A glutamate projects from a short strand at the middle of this binding site, with a loop on one side and an arginine a few residues along on the other. The target is a bacterial TonB C-terminal domain-containing protein, and the binder is an antibody Fv. Every structure and binding outcome here comes from computer modelling, not measurement.

Target: MQKVEGPRGNANVAVESQRGGKVGNAAAVVQRMRAGFRNCYQKGLNENPDAQGSVRLTIEVGPGGEVRNVTAVPSGTLPPSVVACVQARARAAQFDPPEGGSAAIVVPVTFVKQ

Starting antibody: VH: QVQLKESGPGLVAPSQSLSITCTVSGFSLTSYKVNWVRQPPGKGLEWLGMILLDGYTSYNSALKSRLSISKDNSKSQVFLKMNSLHTDDTARYYCARRHNFLLDYWGQGTTLTVSS VL: DIQMTQSPASLSASVGETVTITCRASGNIYNNLAWYQQKQGKSPQLLVYYASNLADGVPSRFSGSGSGTQYSLKINSLQPEDFGSYYCQHYVESPRTFGGGTKLEIK

Predicted starting complex, target first:
């Protein structure tokens, strides 16, 4: 068990919108990533205890449910390493195939200290 | 101070259309999203829909064919339109500001009565 | 769509009692659950977010709990100002539906 020497971090996530085709398991996939996003933020808090903010992800999903692209728009004082960590985790996701062959899933990730 | 105020027609006949305006102050519609919620007399809250910063809208599935939400950022106004009114649409209609998925400021609501 | 079933629909209690209101979701909402309080004639106010976090200014006698599809709001040592209606709402995805509400009345 790793000791926590600074403030503890948490992440709130939800599917804000699905644009294009519907992806049946979007909420489930996004929520499974929550712990990973929290870990990204916790590493950022170890570097900068005052880091705060959010990352808005736009996840582009192809015909097989594969992630083709992730756009990450940060706000606040998040280190670039946190943004990159969050983006990489979203890049590795697998969704159900979207109806109509493509979708964009918009996911705001809000980080809070506890 | 953050305020939202709903303004609507009060009384409307069945089959006509509803148009309610939410005028906001103390915040910008380019920074905060807005939701619409209604409450029939003596009953619970029903989520109607929302408008995102870029104008994208999402609606209650049962009402989607009759609802339209739009906004004018420069006038600080959000608009709710509902077609083909039925007596079951009688309710108090609220607009609410969304922050981090949560409805943190609500208007007072405006009452719509649908009656012949 | 995820539906919220809230119980009880009404509840009578005395000042000083402890009450619990429950909310069941038709699918996993992953703690994306808010509680709102609505006093008679007023607009709703946020009490709890992410299932267990108290909104600013909410007294510590309120507590939220739960996971998956089952959630609860507990009010310890009821005060006169706590009577009114309570609503849960999920926000895991759209549409973001409310529970049916619980009217808390003074006994």
């Amino acid at each position: 068990m790793q000791k926590v020497e600074g403030p503890r971090g948490n992440a709130n996530v939800a599917v804000e919108s699905q644009r294009g085709g519907k992806v049946g398991n979007a909420a489930a996939v996004v929520q499974r990533m929550r712990a990973g996003f929290r870990n990204c933020y916790q590493k950022g808090l170890n570097e900068n205890p005052d880091a705060q903010g959010s990352v808005r992800l736009t996840i582009e999903v192809g015909p097989g449910g594969e992630v083709r692209n992730v756009t990450a728009v940060p706000s606040g004082t998040l280190p670039p390493s946190v943004v990159a960590c969050v983006q990489a985790r979203a890049r590795a996701a697998q969704f159900d195939p979207p109806e109509g062959g493509s979708a964009a899933i918009v996911v705001p990730v809000t980080f809070v200290k506890q | 101070q953050v305020q939202l105020k709903e303004s609507g027609p009060g009384l409307v006949a069945p089959s006509q259309s509803l148009s309610i305006t939410c005028t906001v102050s103390g915040f910008s519609l380019t920074s905060y999203k807005v939701n619409w919620v209604r409450q029939p007399p003596g009953k619970g809250l029903e989520w109607l829909g929302m408008i995102l910063l870029d104008g994208y809208t999402s609606y209650n599935s049962a009402l989607k064919s009759r609802l339209s939400i739009s906004k004018d950022n420069s006038k600080s106004q959000v608009f709710l339109k509902m077609n083909s009114l039925h007596t079951d649409d009688t309710a108090r209609y609220y607009c609410a500001r969304r922050h981090n998925f949560l409805l943190d400021y609500w208007g007072q609501g405006t009452t719509l009565t649908v009656s012949s | 769509d995820i539906q919220m079933t809230q119980s009880p629909a009404s509840l009578s209690a005395s000042v000083g009692e402890t009450v619990t209101i429950t909310c069941r979701a038709s699918g996993n909402i992953y703690n994306n659950l808010a509680w709102y309080q609505q006093k008679q004639g007023k607009s709703p106010q946020l009490l709890v977010y992410y299932a267990s976090n108290l909104a600013d200014g909410v007294p510590s006698r309120f507590s939220g709990s739960g996971s998956g599809t089952q959630y609860s709001l507990k009010i310890n040592s009821l005060q006169p100002e706590d009577f009114g209606s309570y609503y849960c709402q999920h926000y895991v995805e759209s549409p973001r539906t409310f529970g049916g509400g619980t009217k808390l009345e003074i006994k």

Numbering is sequential along each chain. Antibody residues are marked VH or VL, and unmarked residues belong to the target. That glutamate, E16, starts out in salt bridges with VH K33 and VH R98. VH CDR-H2 covers S17 to R19, while VL reaches the V15 backbone and the helical residues A28, Q31 and R34. Each design is compared with the template, the best design so far.

What does VL Y50T do? This CDR-L2 tyrosine lies against R34 and hydrogen-bonds to it. The design is predicted to bind worse. Threonine makes no lasting contact, and VL N32 loses its hydrogen bond to Q31. The new side chain is probably too short to reach the target.

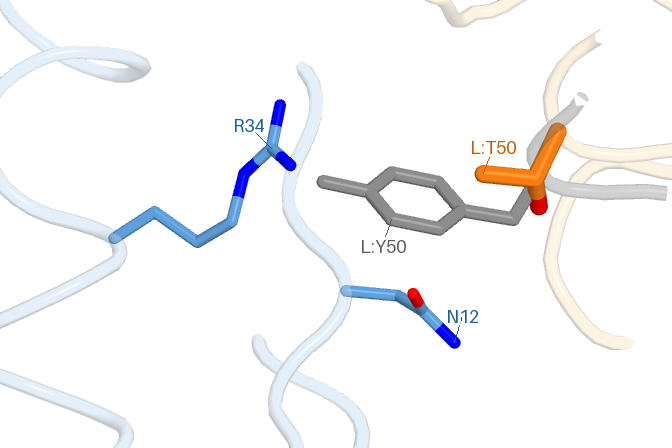
VL Y50T near target N12 and R34, with the old side chain gray, the new one orange and target residues blue. Throughout, dashed lines are the polar contacts of just the one model drawn; the text follows the consensus of the predictions, so the two can differ.

How do VH Y56E and VL E93L fare together? The tyrosine rests on S17 and R19 and hydrogen-bonds to the Q18 backbone, while the CDR-L3 glutamate only grazes V15 and A27. Predicted affinity is about unchanged, so the template stays. VH E56 forms a salt bridge with R19, VL L93 remains peripheral, and VH F101 picks up N12. The charge pair may make up for the lost ring.

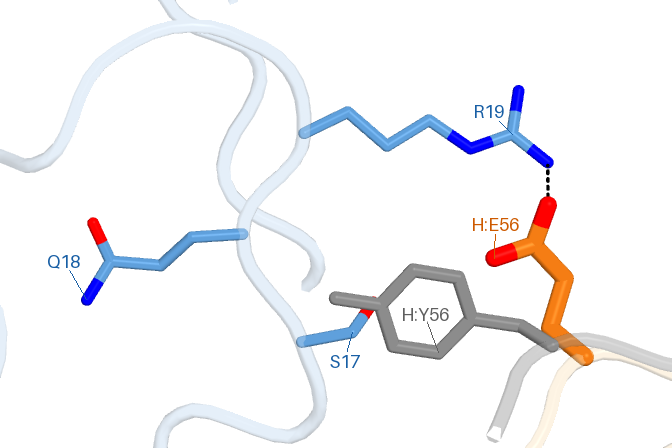
VH Y56E beside target S17, Q18 and R19.

What follows from VH K33S with VH L102V? The CDR-H1 lysine pairs with E16, and the CDR-H3 leucine has no stable target contact. This design underperforms in silico. Serine hardly reaches E16, valine stays clear of the target, and the bond from VL N32 to Q31 disappears. New packing of VH L53 on R56 and VH F101 on N12 apparently does not compensate, though neither substitution can be singled out.

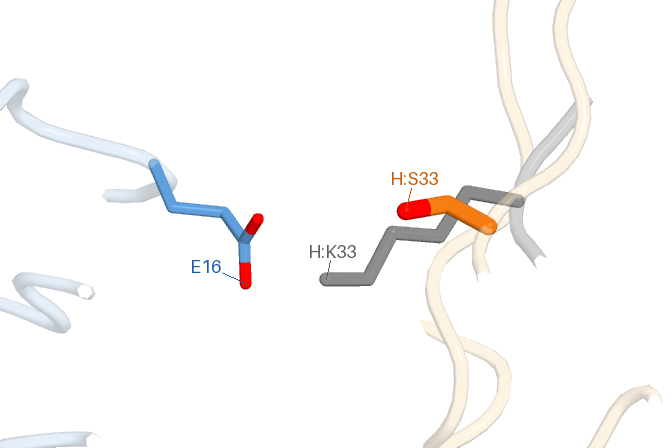
VH K33S beside target E16.

What about VL Y50F, which removes the hydroxyl from the tyrosine that bonds to R34? It scores level with the template and is not kept. Phenylalanine still lies against R34, suggesting that the hydrogen bond adds little while the side chain stays in contact.

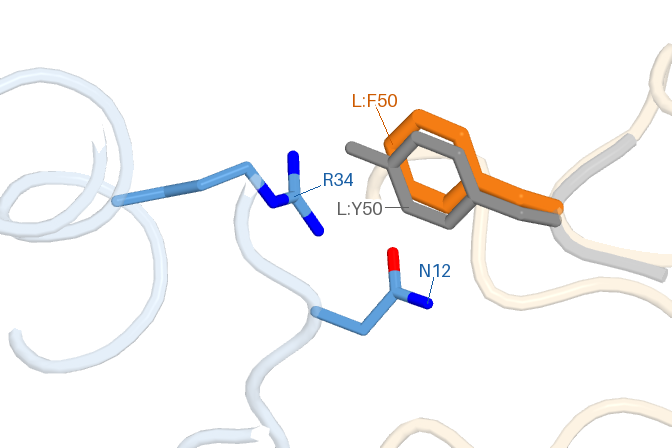
VL Y50F near target N12 and R34.

How does VH Y56R behave alongside VL V92A? The tyrosine covers S17 to R19, and the CDR-L3 valine touches Q31 and shares a backbone hydrogen bond with V15. The pair is predicted to bind far worse, and no reliable complex emerges. Arginine would bring positive charge close to R19 and alanine would offer less surface to Q31, so either could be responsible.

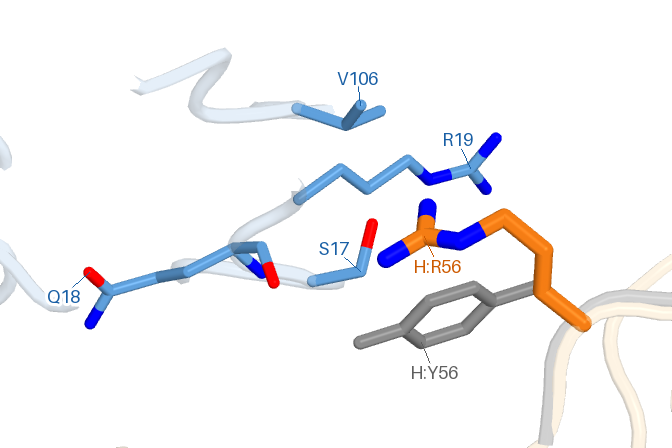
VH Y56R, overlaid on the template's pose, with target S17, Q18, R19 and V106.

What happens with VH K33I, S58N and L102N? Of the original residues, only the lysine contacts the target steadily, through its salt bridge to E16. The design is predicted to bind better and becomes the template, carrying all three substitutions. VH I33 just brushes E16, VH N58 brushes E16 and S17, VH N102 stays out of contact, and VH F101 gains N12. Meanwhile VH Y56 loses its bond to Q18, VL N32 its bond to Q31, and VL Y50 its packing on R34. These contacts do not explain the gain, but the lysine's salt bridge is evidently dispensable in this combination.

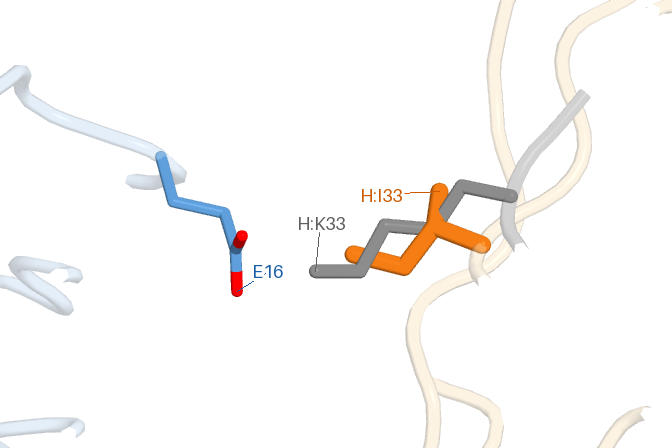
VH K33I beside target E16.

What is the effect of VH F101N with VL S94A and R96I? The CDR-H3 phenylalanine spreads across N12, V13, A14, P108 and T110. In CDR-L3, the serine skims V15 and E16, and the arginine hydrogen-bonds to the V15 backbone. The combination is expected to reduce affinity sharply. VH N101 keeps N12 and bonds to the V13 backbone, VL A94 gains a backbone bond with V15 and packing on E16, and VL I96 loses touch with the target. The new polar contacts seem a poor exchange for the ring's broad coverage and the arginine.

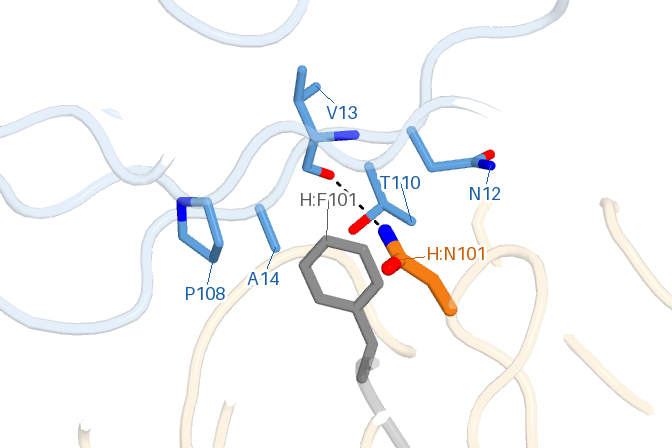
VH F101N among target N12, V13, A14, P108 and T110.

What if the same phenylalanine and arginine, on that patch and the V15 backbone, instead undergo VH F101I and VL R96W? The design scores far below the template. Isoleucine scarcely meets N12 and T110, and tryptophan leans on E16 without the bond to V15. Hydrophobic character alone may not replace a flat ring, although both designs that remove the ring also remove the arginine.

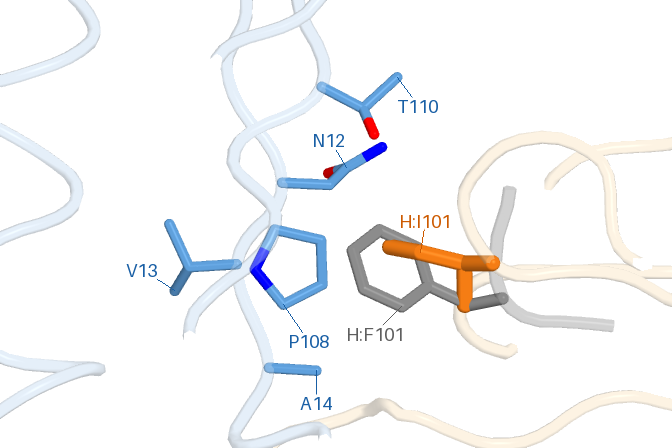
VH F101I among target N12, V13, A14, P108 and T110.

How does VH Y56R fare with VL N32G and S94G? Here the tyrosine rests on R19, the CDR-L1 asparagine lightly touches V13, A14 and Q31, and the serine skims V15 and E16. Predicted binding is much weaker, and the model finds no dependable placement. Repulsion from R19 is again plausible, but the glycines could also loosen the VL loops.

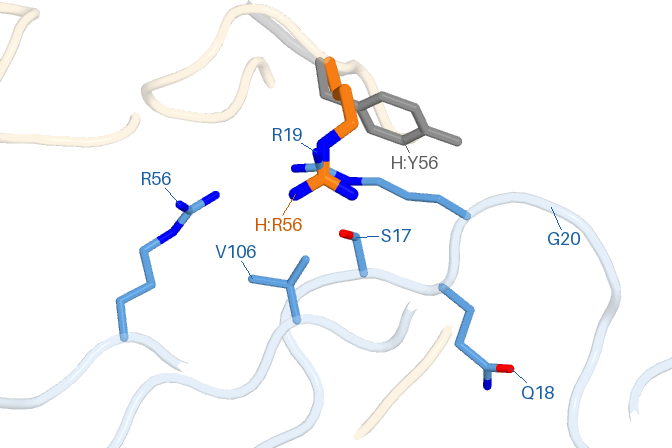
VH Y56R, overlaid on the template's pose, near target S17 to G20, R56 and V106.

What does VL N32R do alone, given the asparagine's light contact with V13, A14 and Q31? It is predicted to bind far more weakly, with no convincing pose. A long, positive side chain may crowd this space or be repelled by nearby R34. A lightly touching position is not necessarily free to change.

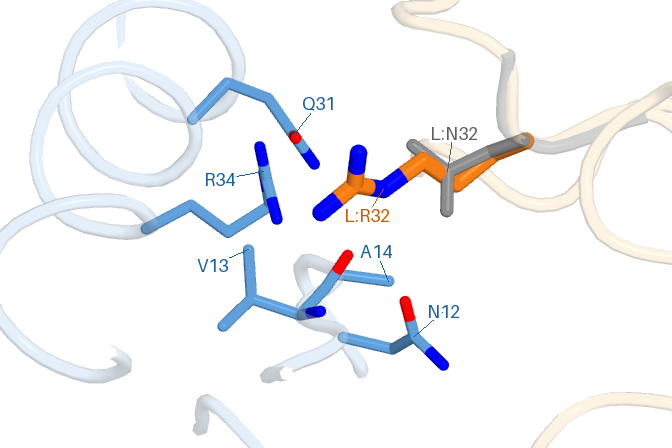
VL N32R, overlaid on the template's pose, with target N12, V13, A14, Q31 and R34.

What comes of VH Y56V with VH N58Y? The tyrosine lies on R19, and the asparagine grazes E16 and S17. This design badly underperforms in silico and yields no trustworthy complex. Valine would likely supply neither a broad face nor a negative charge for R19, and the ring introduced two positions along might crowd the strand.

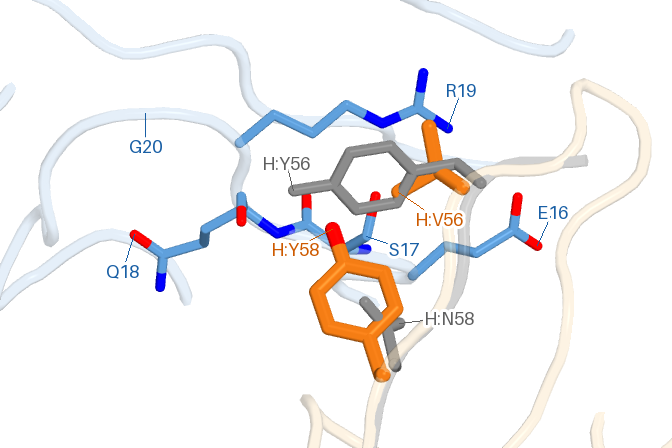
VH N58Y and Y56V, overlaid on the template's pose, along target E16 to G20.

How do VH L52S and VL Y30H compare with the template? The CDR-H2 leucine sits against E16, and the CDR-L1 tyrosine against Q31. The pair scores far below it, and the binding arrangement is uncertain. Both replacements are smaller, so lost packing at either part of the site could be the cause.

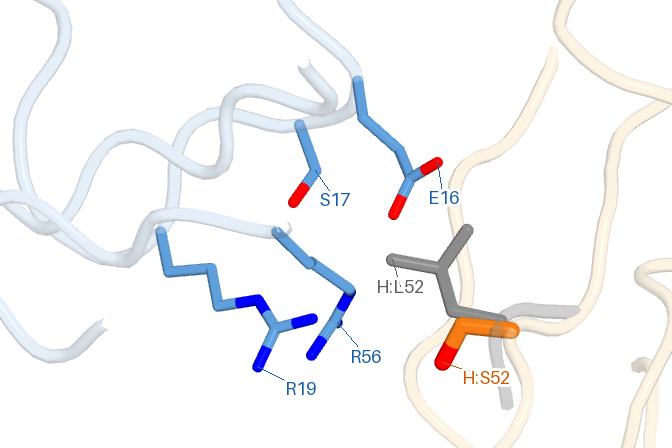
VH L52S, overlaid on the template's pose, with target E16, S17, R19 and R56.

What changes with VH M50R and VL Y50Q? The methionine barely reaches E16, and in this template the tyrosine only brushes N12 and R34. Affinity is expected to stay about the same, and neither substitution is kept. Arginine bonds to the E16 backbone, while glutamine settles against N12. VL position 50 seems to accept a non-aromatic residue here, perhaps because glutamine is long enough to reach the target.

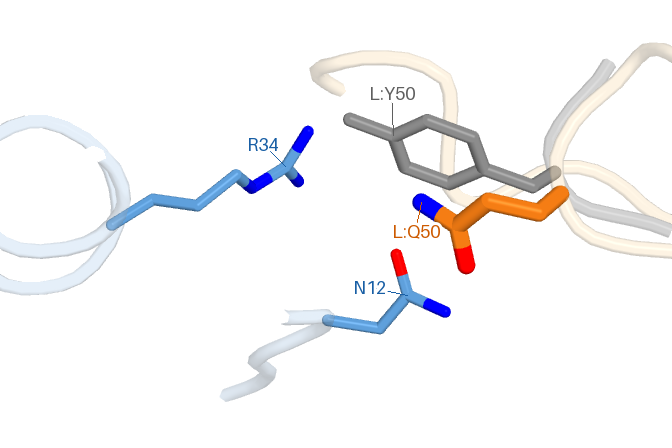
VL Y50Q near target N12 and R34.

What results from VH L52N and D54G with VL S94G? The leucine contacts E16, the aspartate forms a salt bridge with R19, and the serine skims V15 and E16. The design is predicted to bind much worse, with no reliable pose. Losing the charge partner for R19 is a plausible cause, though altered packing and added flexibility may contribute.

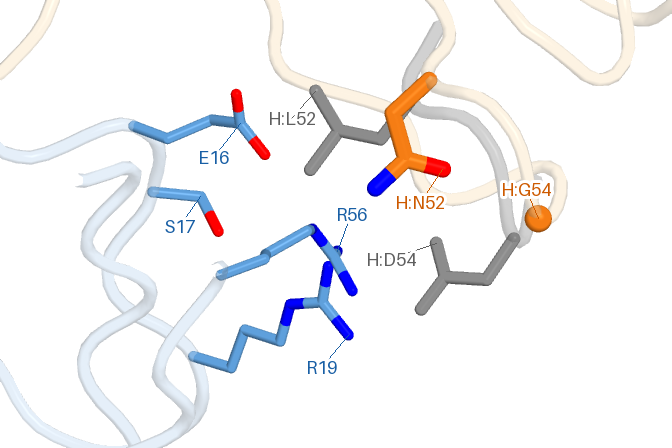
VH L52N and D54G, overlaid on the template's pose, with target E16, S17, R19 and R56.

What do VH G55E and T57E do at CDR-H2 positions with no steady target contact? They are expected to enhance affinity, and both enter the template. Neither glutamate makes a lasting contact, so the reason is unclear. Extra negative charge may attract R19 and R56 from a distance, or the loop's shape may shift favorably.

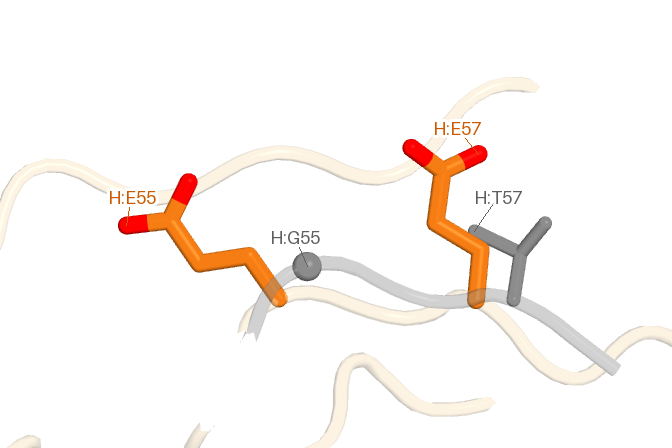
VH G55E and T57E, with no target residue close enough to be drawn.

And what of VH L52E, replacing the leucine that rests on E16? It is predicted to bind more tightly and is kept. The glutamate preserves that packing, hydrogen-bonds to S17 and forms salt bridges with R19 and R56. Nearby, VH M50 closes onto E16, and VL R96 bonds to the V15 backbone and pairs with E16, while VH N58 loses a bond to the E16 backbone. Attraction to the arginines probably outweighs the like charge of E16, which VH R98 and VL R96 help to neutralize.

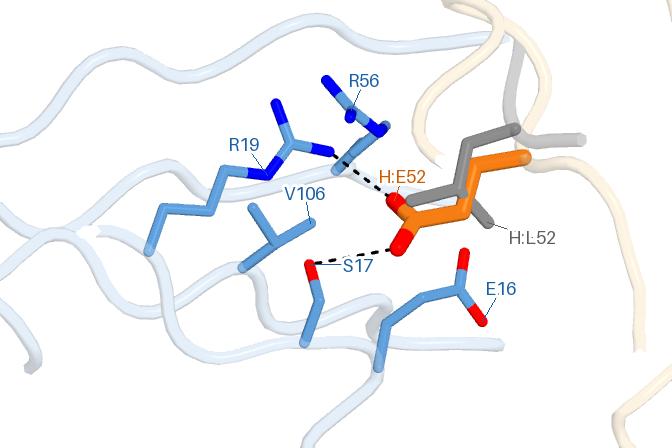
VH L52E among target E16, S17, R19, R56 and V106.

This design is the best overall, with a confidently modelled interface and far better predicted binding than the start. It carries VH K33I, L52E, G55E, T57E, S58N and L102N, with VL unchanged.

Final antibody: VH: QVQLKESGPGLVAPSQSLSITCTVSGFSLTSYIVNWVRQPPGKGLEWLGMIELDEYENYNSALKSRLSISKDNSKSQVFLKMNSLHTDDTARYYCARRHNFNLDYWGQGTTLTVSS VL: DIQMTQSPASLSASVGETVTITCRASGNIYNNLAWYQQKQGKSPQLLVYYASNLADGVPSRFSGSGSGTQYSLKINSLQPEDFGSYYCQHYVESPRTFGGGTKLEIK

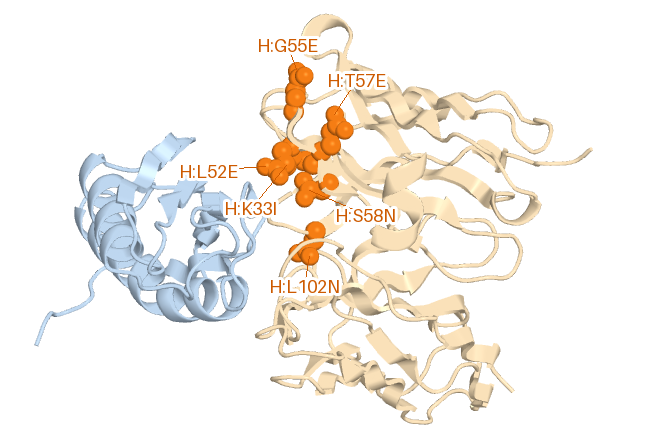
The final complex, with the target pale blue, the antibody pale orange and side chains that differ from the start as orange spheres.

The predictions favor an acidic CDR-H2 facing R19 and R56. VH E52, whose benefit is seen on its own, and VH D54 make the salt bridges, with VH E55 and E57 nearby and tyrosine, or possibly glutamate, at VH 56. E16 is met by arginines at VH 98 and VL 96, the latter also holding the V15 backbone along with VL V92. The patch around A14, P108 and T110 appears to suit the ring of VH F101. Along the helix, VL Y30 and N32 meet Q31, and VL 50 seems to need reach more than a hydroxyl.

The clearest things to avoid are arginine at VL 32 and threonine at VL 50. On the less direct evidence of combined substitutions, the predictions also disfavor arginine or valine at VH 56, serine or asparagine at VH 52, and giving up VH D54, VH F101 or VL R96.